The starting design is a 65-residue helical minibinder directed at the ribonuclease VapC from Actinomycetes. All structures and outcomes described here come from structure prediction, and none rests on a binding measurement.

The target sequence, which may represent one domain of the protein: MGGLHVIVDTSVWIEFLRPGPSKAGDHLESLIRQQERLVVPETVLMELLSGTADEVAADRRLRMLESFEVTPTEPVVDSLAAARLQRACRREGESVRNLGDCLIASVSLRLDVPVLHRDRDFEVLRRHCGIQTVSLLEL

The starting binder sequence: SSIEELLSMVRPDLRPDEAIELARAIVEEFKREEGEESLRDFIEWAREQGDDFPMNLLVFIEWLQ

Folding the sequences together gives this model.
Amino acid sequence: MGGLHVIVDTSVWIEFLRPGPSKAGDHLESLIRQQERLVVPETVLMELLSGTADEVAADRRLRMLESFEVTPTEPVVDSLAAARLQRACRREGESVRNLGDCLIASVSLRLDVPVLHRDRDFEVLRRHCGIQTVSLLEL
Amino acid sequence: SSIEELLSMVRPDLRPDEAIELARAIVEEFKREEGEESLRDFIEWAREQGDDFPMNLLVFIEWLQ
Repeated sequence: MGGLHVIVDTSVWIEFLRPGPSKAGDHLESLIRQQERLVVPETVLMELLSGTADEVAADRRLRMLESFEVTPTEPVVDSLAAARLQRACRREGESVRNLGDCLIASVSLRLDVPVLHRDRDFEVLRRHCGIQTVSLLEL
Repeated sequence: SSIEELLSMVRPDLRPDEAIELARAIVEEFKREEGEESLRDFIEWAREQGDDFPMNLLVFIEWLQ
């Protein structure tokens, strides 16, 4: 398994792709400029494509994202892990309702790569499940 | 011209780091030499090129404008 640097969550991509100033978007820009190895899990890809208004916008976004490292979920393995992560958080009283975030966290653990995010779910997952994160929540 | 030189660097296989650097240079040079209206006209032209203009470059130009 090659040296992967960071998974970029949907919450950070959105800041880069929306109009207007964004410190999180600026941070992502700097990582791109520094040639950091940026991983795009299939779940993130799906969420970003789902957020477009039409097929033309989806195609443009897809082709831009394909210039990065799009990484598949592992059949069964990531589904089982994601379910386990969600149950673990729920048992500790901090539910993560978004299964997509749990899938992204599963990939993070499997690849030993942190998640760059602006979403409280990943801090819940870090606290209870030990995923590595780089949080932009304080920006 | 500096804009002509920058546009000669456009190619379909730009890596993300190459694309964002070129995008920034293109945006800054248009704003400096020709103004924001000219940049918007260039972006509209680029959108019309479809596959002949790299999509990562176009998205980055739109982000940076």

The binder sits on a largely helical surface, mainly through its second and fourth helices. On helix 2, Pro16 rests against target Ser67 and Phe68, Asp17 meets target Gln35, and Ile20 lies among target Phe16, Glu29, Ile32 and Arg33. Binder Glu21 and Arg24 form salt bridges with target Arg33 and Glu29, respectively.

On helix 4, Met55 lies against target Arg60 and Arg63, which also pair with binder Glu62 and the loop residue Asp51, respectively. Binder Asn56, Val59 and Phe60 gather around target Met64, with Phe60 also reaching target Phe16 and Phe68. Binder Trp63 touches target Phe16 and Gly25 and forms a hydrogen bond with Glu29.

## Design 1: Ile20Asn

The replacement Ile20Asn, in binder helix 2, is predicted to weaken binding relative to the start. Isoleucine offers a nonpolar surface to target Phe16, Glu29, Ile32 and Arg33, and a small polar amide probably substitutes poorly for it. The variant cannot be placed reliably on the target, so its contacts are unknown. Ile20 stays.

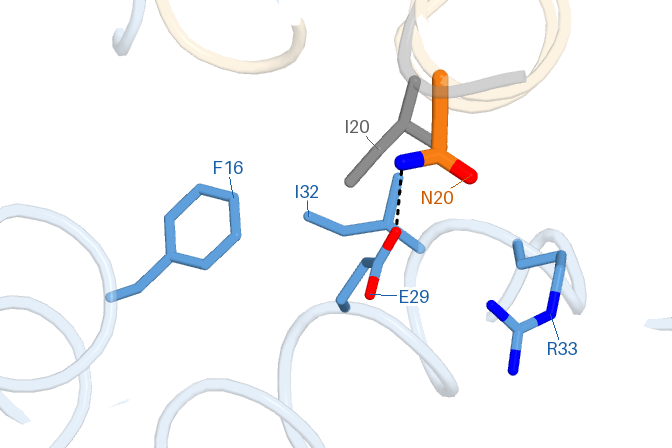
Ile20Asn, with the old side chain in gray, the new one in orange, and target Phe16, Glu29, Ile32 and Arg33 in blue. These views use one predicted model apiece and draw its polar contacts as dashes; the description keeps to bonds found in a majority of the models.

## Design 2: Met55Trp

With Met55Trp in helix 4, the design ranks lower than the start. The flexible methionine lies along target Arg60 and Arg63, where a broad, rigid indole may be harder to accommodate. No dependable model of the new complex is available to check this, and the starting design is retained.

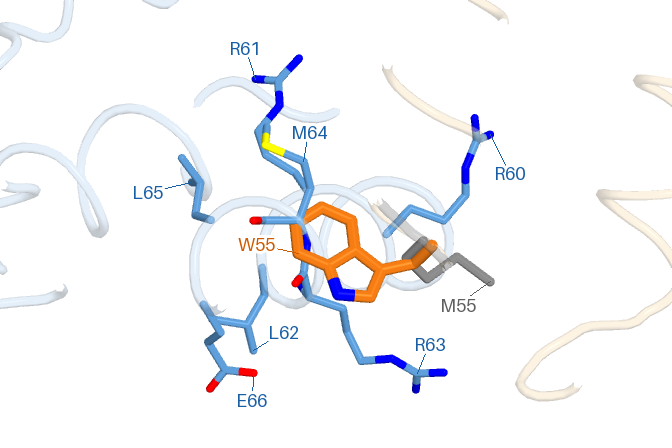
Met55Trp laid onto the earlier design's pose, with target residues including Arg60, Arg63 and Met64.

## Design 3: Ile20Val

The Ile20Val design is expected to be a much weaker binder than the start and is set aside. Valine keeps the branched, nonpolar character of isoleucine but has one carbon fewer. Its placement is uncertain, although the result suggests that hydrophobicity alone is insufficient and that reach toward target Ile32 and its neighbours also matters.

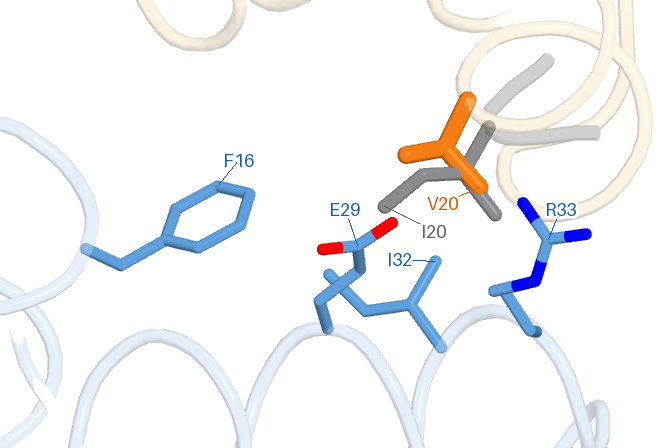
Ile20Val beside target Phe16, Glu29, Ile32 and Arg33.

## Design 4: Met55Gln

Met55Gln is predicted to boost binding greatly, giving a new best design so far. Glutamine preserves the contacts with target Arg60 and Arg63 and adds a hydrogen bond to Arg60 in this model. A neutral amide plausibly suits these charged neighbours better than methionine does, though the share owed to the hydrogen bond is unclear. The gain comes despite binder Asp51 now lying near the similarly charged target Asp59.

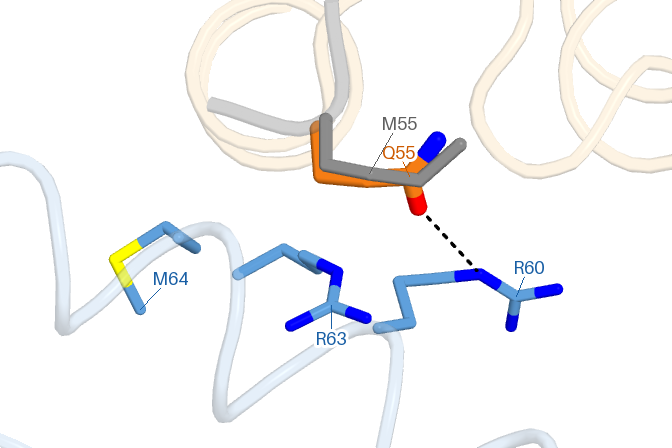
Met55Gln with target Arg60, Arg63 and Met64.

## Design 5: Asp17Phe

Adding Asp17Phe in helix 2 is predicted to strengthen binding. Both side chains lie against target Gln35, in a loop, so the contacts do not explain the difference. An aromatic face may cover the glutamine better, or cost less to remove from water than a carboxylate. The best design so far now carries Asp17Phe + Met55Gln.

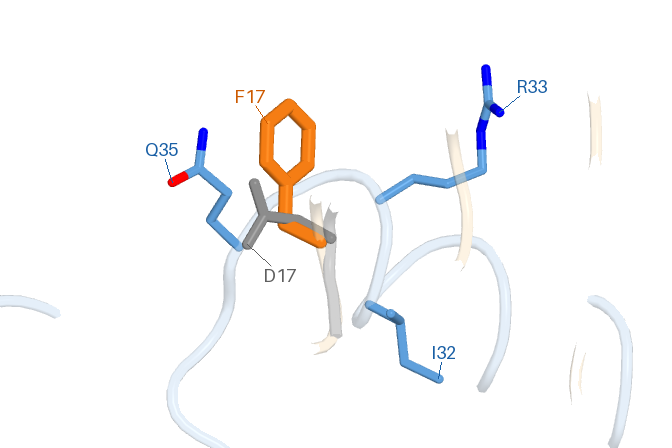
Asp17Phe near target Ile32, Arg33 and Gln35.

## Design 6: Ile20Tyr

With Ile20Tyr, predicted binding is much weaker than for the best design so far. There, isoleucine sits against target Glu29, Ile32 and Arg33, whereas the tyrosine variant has no well-defined position on the target. One possibility is that its hydroxyl would be buried without a hydrogen-bonding partner. The replacement is not kept.

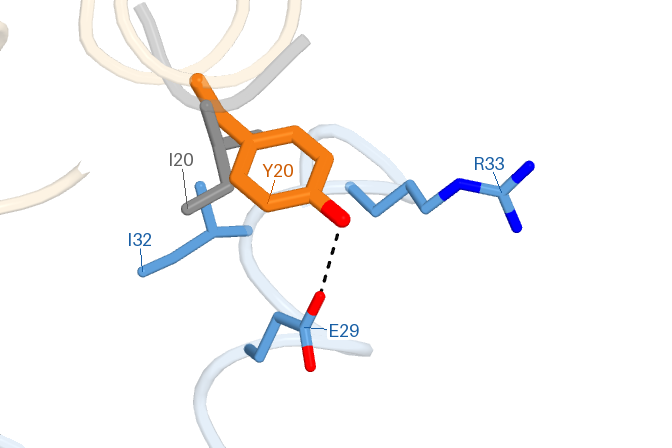
Ile20Tyr alongside target Glu29, Ile32 and Arg33.

## Design 7: Asn56Phe

Asn56Phe, in helix 4, is predicted to diminish binding sharply. In the best design so far, asparagine touches target Met64 and Ser67 and forms a hydrogen bond with the serine. Phenylalanine keeps only Met64. Binder Gln55 also loses target Arg63, and binder Phe60 loses target Ile32 and Phe68.

The ring thus appears to remove a polar anchor and disturb its neighbours. New contacts from binder Ile20 to target Phe16 and from binder Val59 to target Arg60 do not compensate, and Asn56 stays.

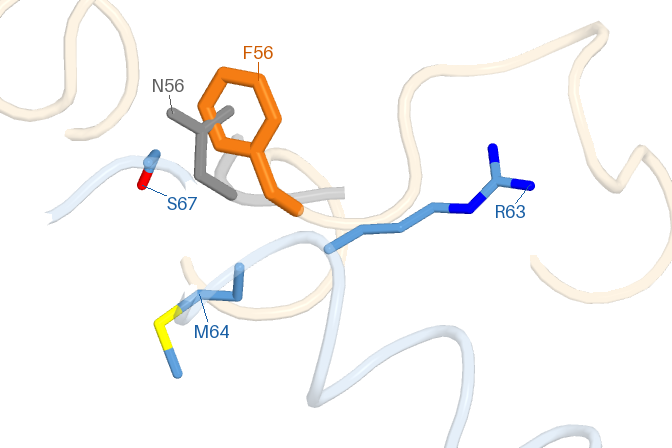
Asn56Phe with target Arg63, Met64 and Ser67.

## Design 8: Pro16Ile

The Pro16Ile design ranks far lower than the best design so far. Proline presents a compact ring from helix 2 to target Ser67 and Phe68, and it also restricts the backbone. Isoleucine could upset either the fit or the local geometry, but the modelled complex is too uncertain to tell which. Pro16 is retained.

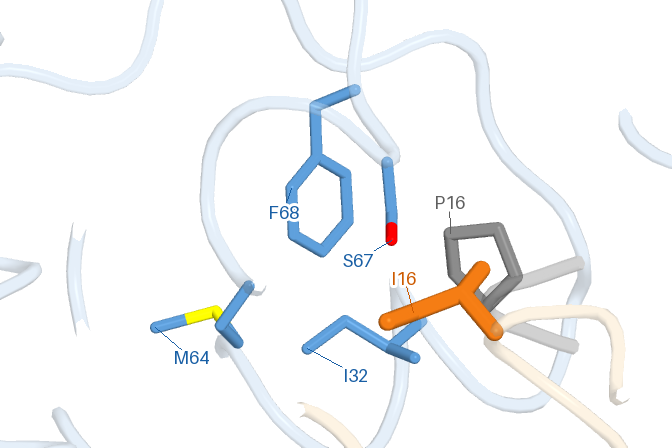
Pro16Ile among target Ile32, Met64, Ser67 and Phe68.

## Design 9: Ile20Thr

Ile20Thr is predicted to weaken binding substantially and is not carried forward. Threonine still touches target Ile32 and Arg33 but no longer reaches Glu29, and binder Phe60 loses contact with target Phe68. A shorter, more polar side chain seems to leave this patch incompletely covered.

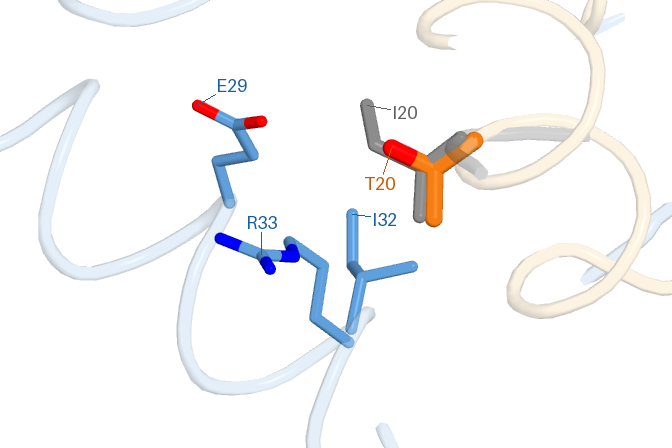
Ile20Thr next to target Glu29, Ile32 and Arg33.

## Design 10: Gln55Trp

The Gln55Trp design is expected to be a much weaker binder than the best design so far, which remains unchanged. Tryptophan meets target Arg60 and Arg63, just as glutamine does. Farther along helix 4, however, Phe60 gains target Met64 while Trp63 loses target Asp26. The bulky ring may shift the helix, although these small changes do not fully account for so large a drop.

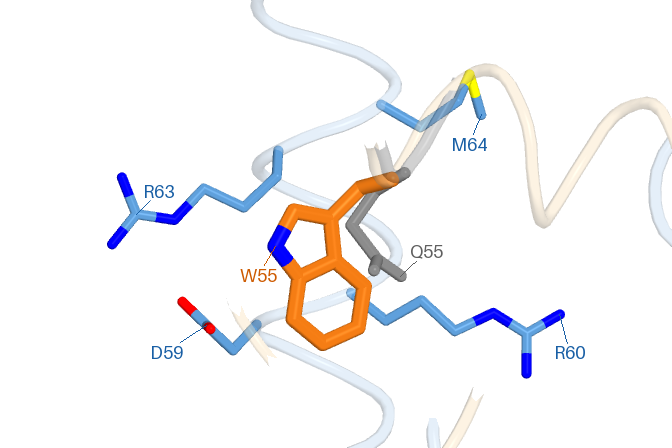
Gln55Trp with target Asp59, Arg60, Arg63 and Met64.

## Design 11: Ile20Ala

Predicted binding is far weaker with Ile20Ala. A lone methyl group is unlikely to span target Glu29, Ile32 and Arg33 as isoleucine does. This reading agrees with the valine and threonine results, but the variant yields no trustworthy arrangement to confirm it. The binder keeps Ile20.

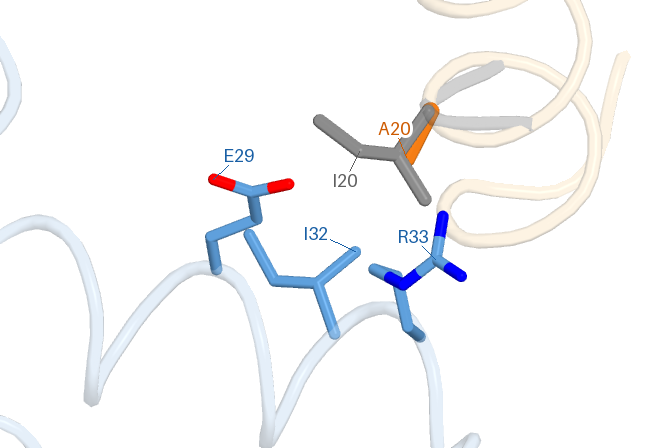
Ile20Ala superimposed on the earlier design's pose, beside target Glu29, Ile32 and Arg33.

## Design 12: Ile20Phe

Ile20Phe leaves predicted binding essentially unchanged, so the best design so far stands. Phenylalanine reproduces the contacts of isoleucine with target Glu29, Ile32 and Arg33. Meanwhile, binder Arg47 in helix 3 exchanges a close approach of like charges with target Arg60 for a backbone hydrogen bond to that residue. The site apparently accepts a large nonpolar ring, which points to the hydroxyl as the likelier difficulty with tyrosine.

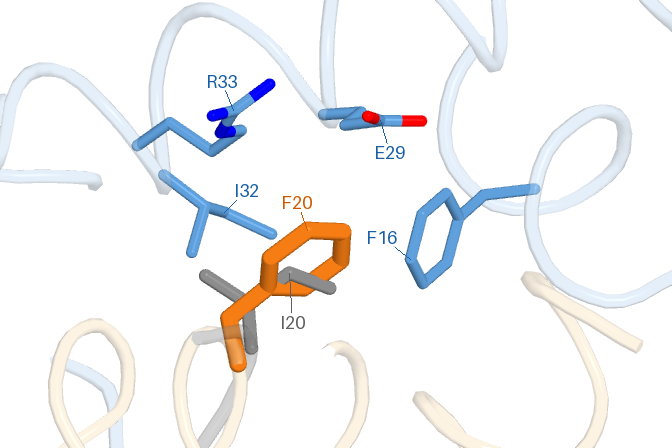
Ile20Phe among target Phe16, Glu29, Ile32 and Arg33.

## Design 13: Val59Trp

Val59Trp, in helix 4, is predicted to diminish binding. Valine touches only target Met64, while tryptophan also reaches Phe16, Leu17 and Arg60, and binder Phe60 and Trp63 gain contacts as well. However, binder Gln55 loses target Arg60, and binder Asn56 loses both its contact with target Met64 and its hydrogen bond to Ser67. The wider footprint seems to displace more useful interactions, and Val59 is kept.

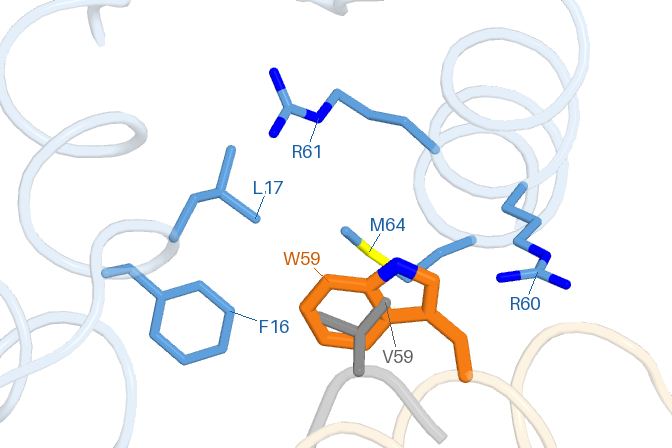
Val59Trp with target Phe16, Leu17, Arg60, Arg61 and Met64.

## Design 14: Gln55Ala

The Gln55Ala design is expected to be a stronger binder. Alanine maintains contact with target Arg60 and Arg63 and adds Met64. Its small size may let helix 4 settle closer, and its preference for helical conformations may also help. Since a methyl group cannot form hydrogen bonds, the one seen earlier with glutamine appears dispensable. The best design so far becomes Asp17Phe + Met55Ala, relative to the start.

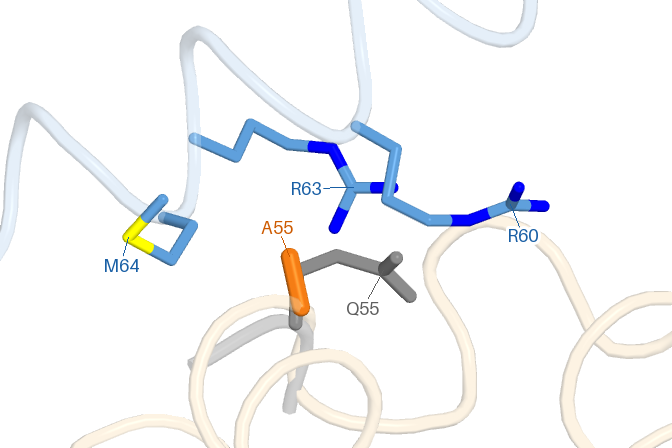
Gln55Ala beside target Arg60, Arg63 and Met64.

## Design 15: Trp63Met

With Trp63Met, near the end of the binder, the design ranks lower. Tryptophan covers target Phe16, Gly25 and Asp26 and donates a hydrogen bond to Glu29. Methionine touches Phe16 and Leu17 and has no equivalent donor. Binder Ala55 also loses target Met64, and the bond from binder Asn56 to target Ser67 disappears, suggesting that the indole helps seat the whole of helix 4. Trp63 stays.

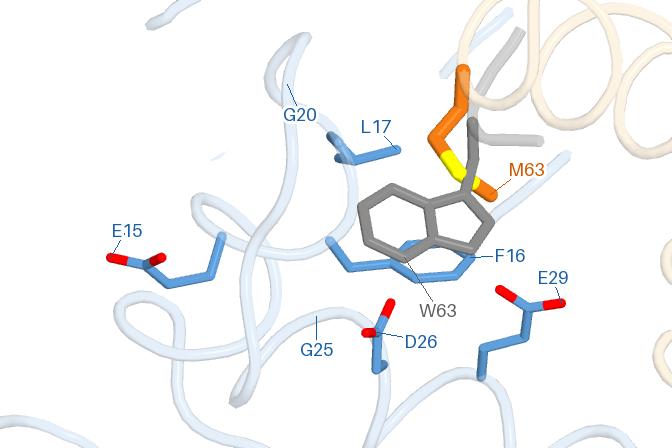
Trp63Met with target residues including Phe16, Leu17, Gly25, Asp26 and Glu29.

## Design 16: Ala55Asp

Ala55Asp is predicted to weaken binding. Aspartate forms salt bridges with target Arg60 and Arg63, and binder Asp51 is no longer close to target Asp59, but the contact of alanine with target Met64 is lost. The ion pairs may not repay the cost of taking a carboxylate out of water and giving up a good helix former. Ala55 is retained.

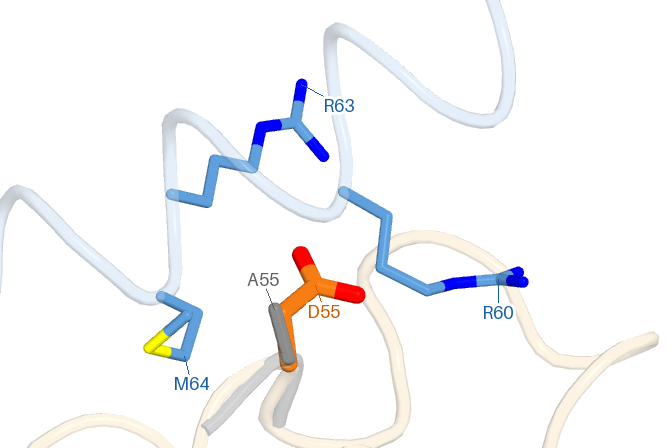
Ala55Asp alongside target Arg60, Arg63 and Met64.

## Design 17: Asn56Arg

With Asn56Arg, predicted binding is much weaker, and the replacement is dropped. Asparagine fits against target Met64 and Ser67 while forming a hydrogen bond with the latter. Arginine can also donate hydrogen bonds but may be too long for this space. Its contacts remain unknown because the prediction does not settle on a reliable complex.

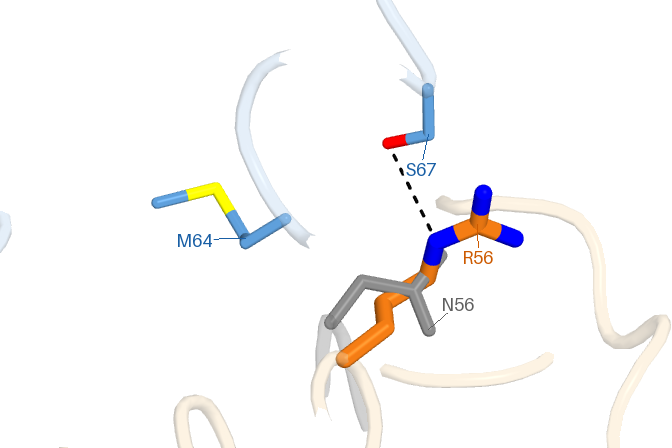
Asn56Arg near target Met64 and Ser67.

## The final design and the target's preferences

The best design overall is Design 14, which carries Asp17Phe + Met55Ala. It ranks far higher than the start, and its interface is predicted with confidence.

The final binder sequence: SSIEELLSMVRPDLRPFEAIELARAIVEEFKREEGEESLRDFIEWAREQGDDFPANLLVFIEWLQ

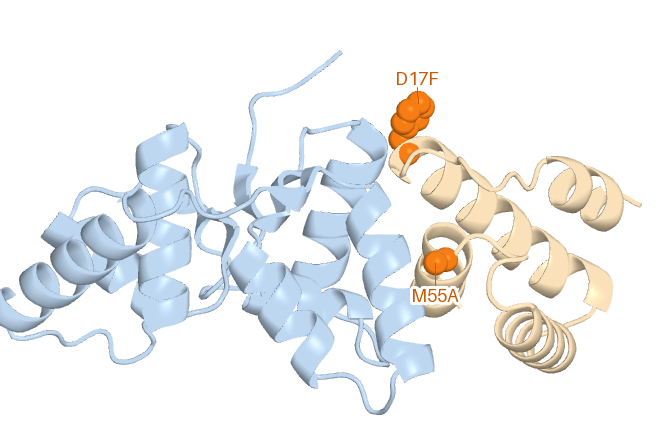
The whole final complex, with the target in pale blue, the binder in pale orange, and the side chains introduced by Asp17Phe + Met55Ala as orange spheres.

On binder helix 2, the predictions favor proline at position 16 against target Ser67 and Phe68, and phenylalanine over aspartate at position 17 beside target Gln35. Position 20 calls for a sizeable, fully nonpolar side chain spanning target Glu29, Ile32 and Arg33. Isoleucine and phenylalanine serve about equally, whereas shorter side chains and those bearing polar groups are disfavored.

On helix 4, the predictions favor compact residues at positions 55, 56 and 59. Alanine ranks highest at 55, against target Arg60, Arg63 and Met64, and glutamine is also preferred to methionine. Asparagine at 56 supplies a hydrogen bond to target Ser67, and valine at 59 rests on target Met64. Bulk is better placed at position 63, where tryptophan combines broad packing with a hydrogen bond to target Glu29. Binder Phe60, against target Phe16, Ile32 and Phe68, and the salt bridge from binder Asp51 to target Arg63 also belong to the final interface, though neither is tested by replacement.

The predictions argue against large rings at positions 55, 56 and 59, arginine at 56, and trading alanine for aspartate at 55. On this surface, they favor a close fit that preserves neighbouring interactions over added contacts or salt bridges alone.